Engineer: The target is an MmcQ/YjbR family DNA-binding protein from Paenibacillaceae.

Target sequence: MLSISEIREVALSLPEAEEVEHWGKASFRVNKKIFAVIQDDKKTLTVKITKEERAFYIQMAPEIYRIPDSFANLNYMHINLDAAKDAEVKDCIRNAWGCVASKKAAKDYFENR

Starting nanobody: QWQLVESGGGLVQAGGSLRLSCTASGFTGIRIDAGWYRQTAGNEREWVAFIIASGSIYYADSVEGRFTISRDNAKNTVYLQMNSLKPEDTAVYYCAALIRPRYSGIGDLYWGQGTPVTVSS

Analyst: Every structure and binding outcome here is computed rather than measured.

Engineer: Numbering each chain sequentially, what does Y to T at position 103, in the binder's CDR3, do?

Analyst: It gives a better predicted binder, which becomes the running best. The starting design cannot be placed reliably on the target, whereas this variant settles with T103 against target K107. A smaller side chain may let the loop fit more easily.

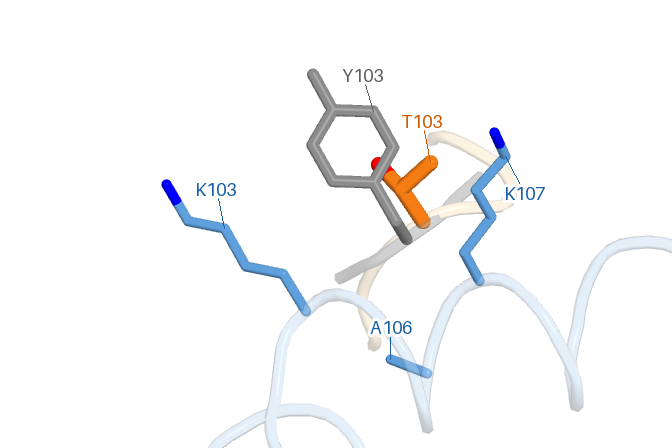
Y to T at binder position 103, with the old side chain gray, the new one orange and target K103, A106 and K107 blue. These views use one predicted model apiece and draw its polar contacts as dashes; only those that persist from model to model count as bonds in the text.

Engineer: What about P to Y at position 101, in the same loop?

Analyst: The modelled interface deteriorates, so proline stays. P101 has no consistent target contact, yet with tyrosine the binder's placement becomes uncertain. Proline's restricted backbone may help shape CDR3.

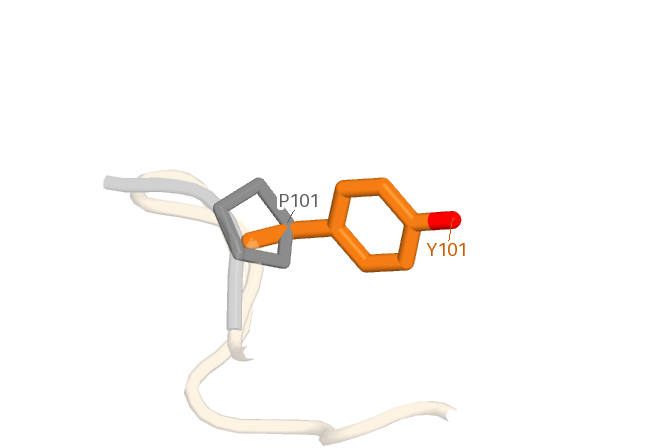
P to Y at binder position 101, with no target residue near enough to draw.

Engineer: And P to Y at position 101 together with D to L at position 33, in CDR1?

Analyst: That is a far poorer predicted binder, and neither swap is kept. D33 rests against target F56 and hydrogen-bonds to target Y57, while the variant has no dependable pose. The drop exceeds that from Y101 alone, perhaps because leucine's side chain cannot make that bond.

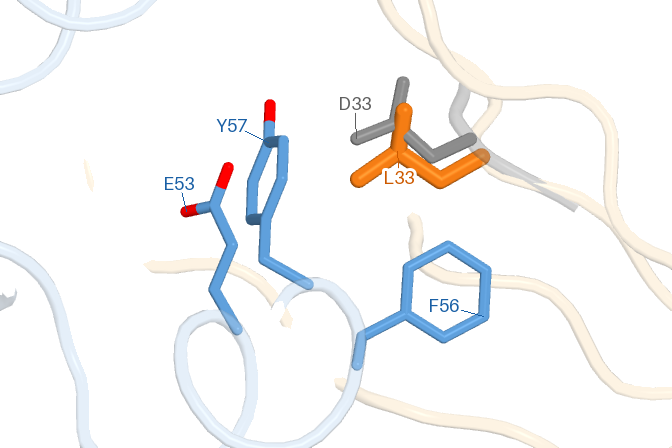
D to L at binder position 33, with target E53, F56 and Y57.

Engineer: In CDR2, how do I to L at position 52 and Y to R at position 58 fare?

Analyst: The modelled interface improves, and both join the running best. I52 touches target M60 and E88, while L52 keeps only E88. Y58 lies against target M60 and A61 and hydrogen-bonds to E88; R58 instead forms a salt bridge with E88 and sits against target K85, despite their like charges.

Elsewhere, binder W47 and S56 lose packing on target Q59 and K85 respectively, and binder D108 nears the similarly negative target E52. The salt bridge may outweigh these costs, but the two swaps' effects cannot be separated.

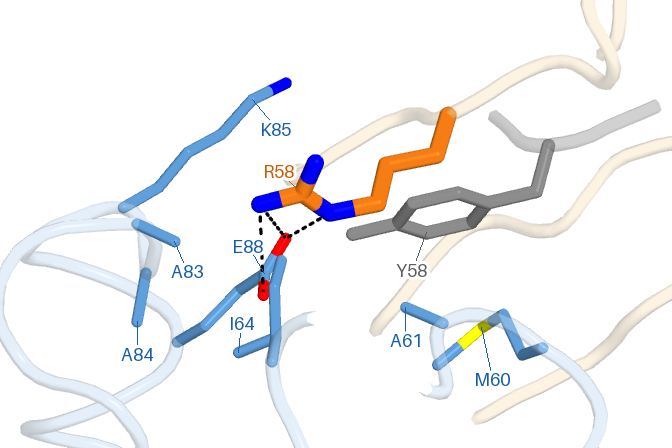
Y to R at binder position 58, with target M60, A61, I64, K85 and E88 among the residues drawn.

Engineer: What happens with T to D at position 103 and G to E at position 105?

Analyst: The modelled interface deteriorates sharply, and the pair is dropped. In the running best, T103 meets target K107 and G105 grazes target N95, G98 and F110. The variant cannot be positioned with confidence. Added negative charge or crowding at 105 could be responsible.

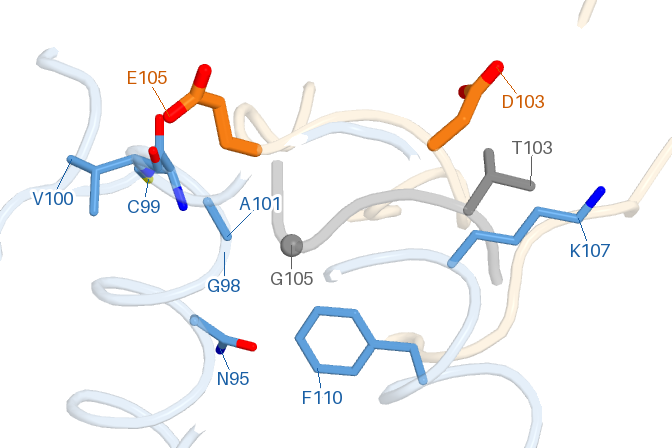
T to D at binder position 103 and G to E at position 105, laid onto the earlier pose, with target N95, G98, C99, V100, A101, K107 and F110.

Engineer: How about D to G at position 33 with T to Y at position 103?

Analyst: This variant is a poorer predicted binder, so the running best stands. Y103 still touches target K107, but G33 gives up aspartate's contacts with target F56 and Y57. Binder R31 loses target N95 and F110, which binder R100 and I30 respectively pick up, and binder I57 loses a backbone hydrogen bond to target K85. Either swap could contribute.

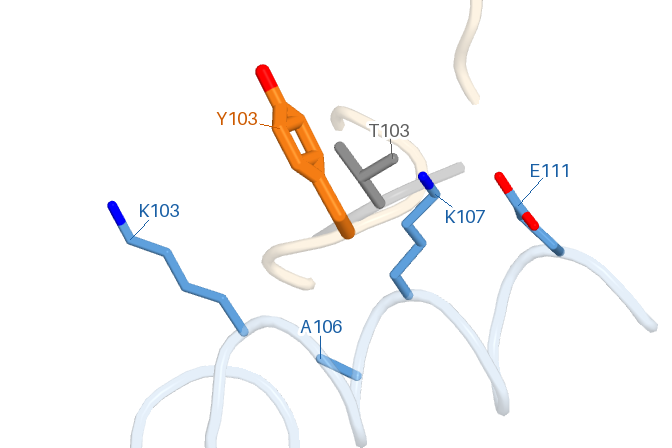
T to Y at binder position 103, with target K103, A106, K107 and E111.

Engineer: What does L to I at position 109, in CDR3, do?

Analyst: It makes a better predicted binder and is carried forward. Both side chains lie against target E52 and F56, so the contacts don't explain the gain. Isoleucine branches nearer the backbone, which might suit the local shape.

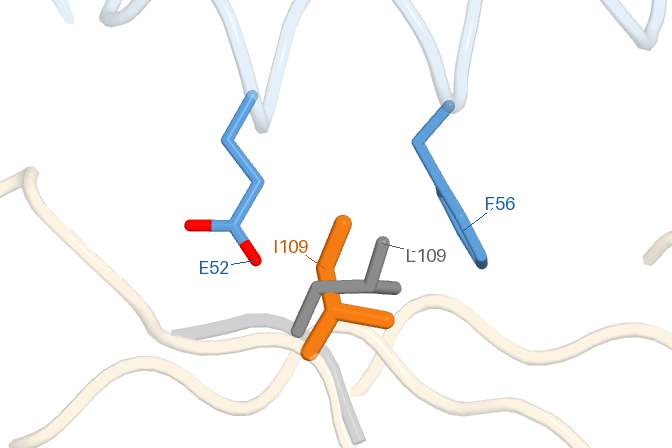
L to I at binder position 109, with target E52 and F56.

Engineer: And R to G at position 102?

Analyst: The modelled interface deteriorates, and arginine stays. R102 hydrogen-bonds to the backbone of target F110 and E111 and leans on E111. Glycine only brushes those residues and target A106 and K107. Arginine's reach and hydrogen-bond donors probably suit this end of the target helix.

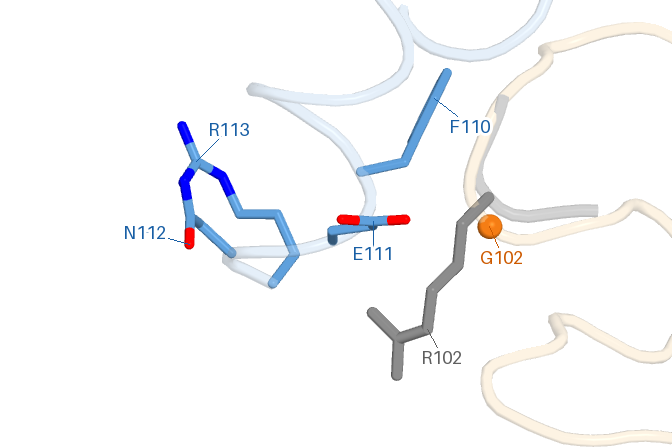
R to G at binder position 102, with target F110, E111, N112 and R113.

Engineer: What comes of L to Y at position 98 plus I to V at position 109, both in CDR3?

Analyst: A much poorer predicted binder, which is set aside. L98 nestles against target E53, F56 and Y57. Tyrosine loses the Y57 contact, and binder R100 loses its hydrogen bond to that residue too. V109 retains isoleucine's partners, target E52 and F56. That casts suspicion on Y98, though this variant doesn't isolate it.

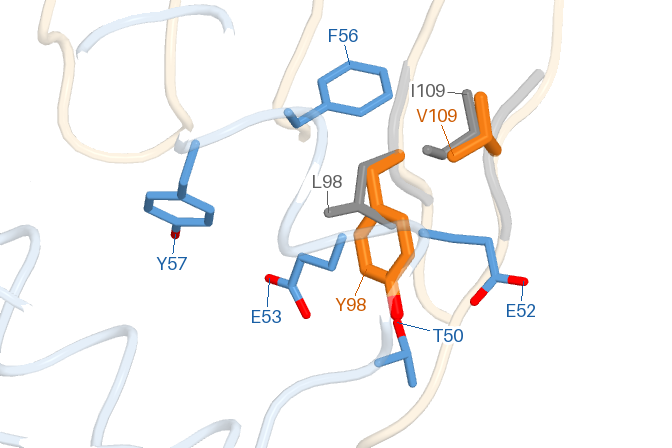
L to Y at binder position 98 and I to V at position 109, with target T50, E52, E53, F56 and Y57.

Engineer: And S to L at position 56, in CDR2, with L to F at position 98?

Analyst: The modelled interface deteriorates greatly, and neither is kept. L56 still touches target E88 but lacks the hydroxyl for serine's hydrogen bonds to target K85 and E88. F98 keeps target E53 and F56 but loses Y57. Binder D33 gains packing on target F56, while binder S54 leaves target A87 and binder G107 loses its backbone bond to target E53. Both swaps plausibly cost something.

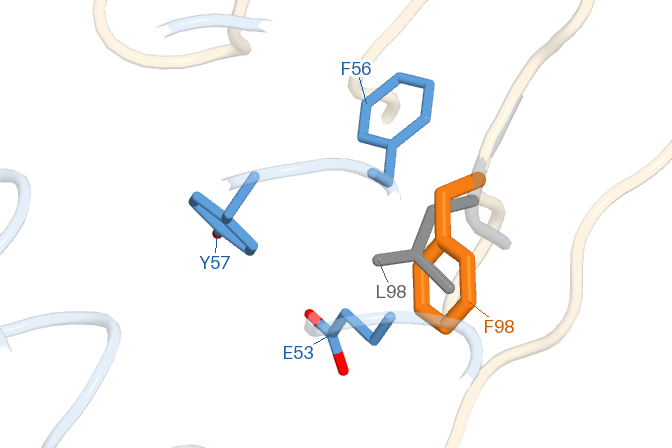
L to F at binder position 98, with target E53, F56 and Y57.

Engineer: How does R to E at position 58 fare?

Analyst: It is a poorer predicted binder, so R58 remains. In the running best, arginine lies against target M60 and pairs with target E88. Glutamate forms a salt bridge with target K85 instead, but brings negative charge near E88. Although binder Y37 gains contact with M60, pairing with E88 appears to be the better arrangement.

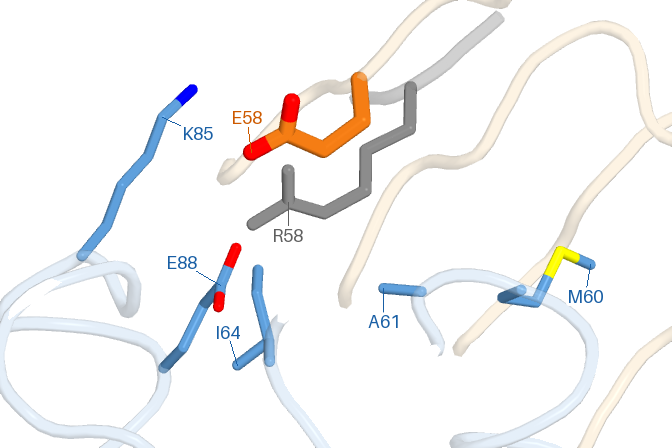
R to E at binder position 58, with target M60, A61, I64, K85 and E88.

Engineer: What about G to P at position 105?

Analyst: The modelled interface holds about level, and glycine is retained. G105 makes a backbone-to-backbone hydrogen bond with target G98. Proline, which has no backbone NH, loses that bond but fits against target N95, G98, C99 and F110. The added packing may offset the loss.

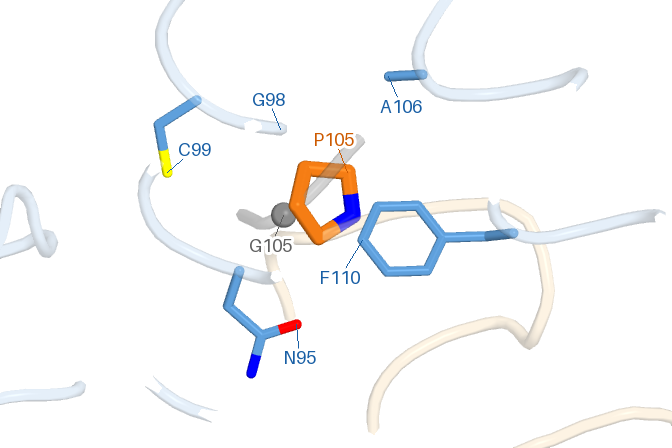
G to P at binder position 105, with target N95, G98, C99, A106 and F110.

Engineer: And A to K at position 53, in CDR2?

Analyst: The result is a poorer predicted binder, and alanine stays. A53 only skims target D91. Lysine skims target D91 and R113 without forming a salt bridge. Such faint contacts leave the decline unexplained.

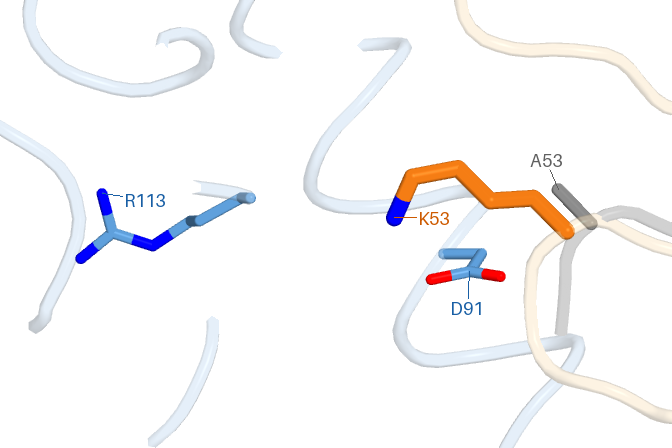
A to K at binder position 53, with target D91 and R113.

Engineer: What does T to S at position 103 do?

Analyst: Predicted binding is essentially unchanged, and the running best keeps threonine. Both residues touch target K107, suggesting that threonine's extra methyl group matters little.

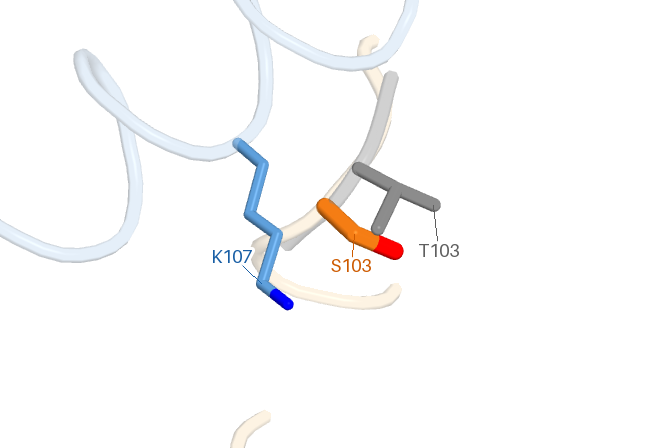
T to S at binder position 103, with target K107.

Engineer: How about G to Y at position 107, in CDR3?

Analyst: The modelled interface deteriorates severely, so glycine stays. G107 hydrogen-bonds through its backbone to target E53, while the variant finds no reliable placement. A bulky ring may not fit, or the loop may need glycine's backbone freedom.

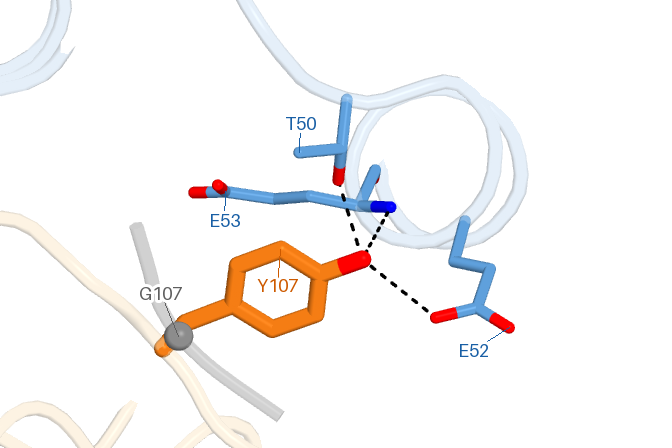
G to Y at binder position 107, with target T50, E52 and E53.

Engineer: And L to F at position 98 by itself?

Analyst: It is a far poorer predicted binder, and leucine stays. Of L98's target partners, E53, F56 and Y57, phenylalanine keeps only E53. Binder R100 loses its bond to Y57, binder S56 and I106 lose packing on target E88 and C99 respectively, and binder D33 nears the like-charged E53. This swap alone suffices for a large drop. Every variant with a ring at 98 loses contact there with Y57, suggesting that leucine's smaller, branched shape fits better.

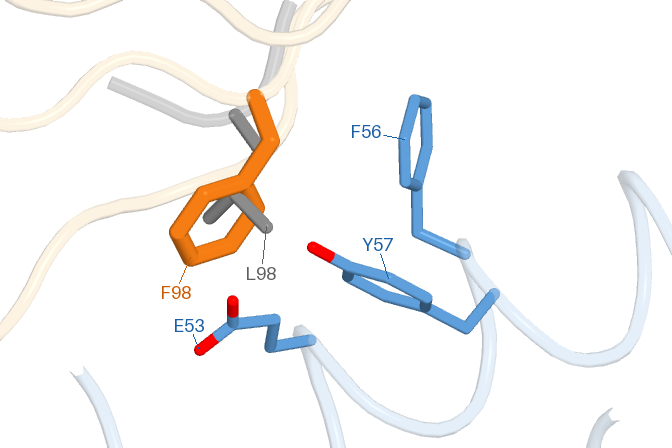
L to F at binder position 98, with target E53, F56 and Y57.

Engineer: Which design is best overall?

Analyst: The one carrying I to L at position 52, Y to R at position 58, Y to T at position 103 and L to I at position 109. It is a far better predicted binder than the start, with moderate confidence in its modelled interface.

Final sequence: QWQLVESGGGLVQAGGSLRLSCTASGFTGIRIDAGWYRQTAGNEREWVAFILASGSIRYADSVEGRFTISRDNAKNTVYLQMNSLKPEDTAVYYCAALIRPRTSGIGDIYWGQGTPVTVSS

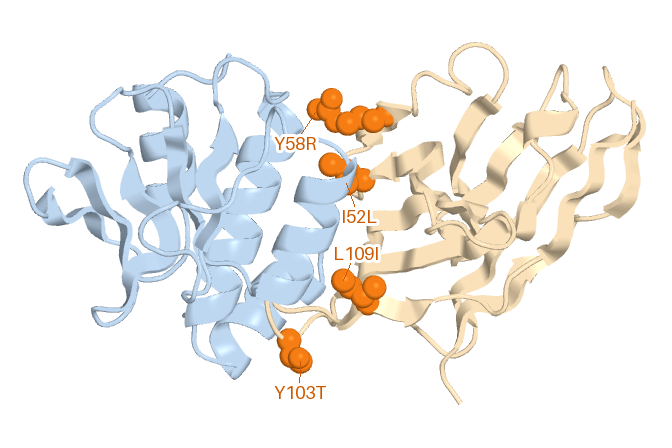
The whole final complex, with the target pale blue, the binder pale orange and side chains that differ from the start as orange spheres.

Engineer: What does this target want from a binder?

Analyst: The predictions favor hydrophobic cover along the target helix from E52 to M60, with aliphatic side chains at binder positions 98 and 109 and the binder's aromatic W47 and F50 against M60. Polar contacts border that patch: binder D33 and R100 hydrogen-bond to target Y57, while R100 and the backbone of binder G107 engage target E53.

Near target E88, they favor arginine at binder position 58, accompanied by a hydrogen-bonding serine at 56. Toward the target's C-terminus, they favor arginine at binder position 102 and a small threonine or serine at 103. Position 105 accepts glycine or proline.

They weigh against aromatic rings at binder positions 98, 101 and 107, glutamate at 58, lysine at 53, glycine at 102, and acids at 103 and 105 together. Keeping binder D33 and S56 also looks prudent, though their replacements appear only alongside other swaps.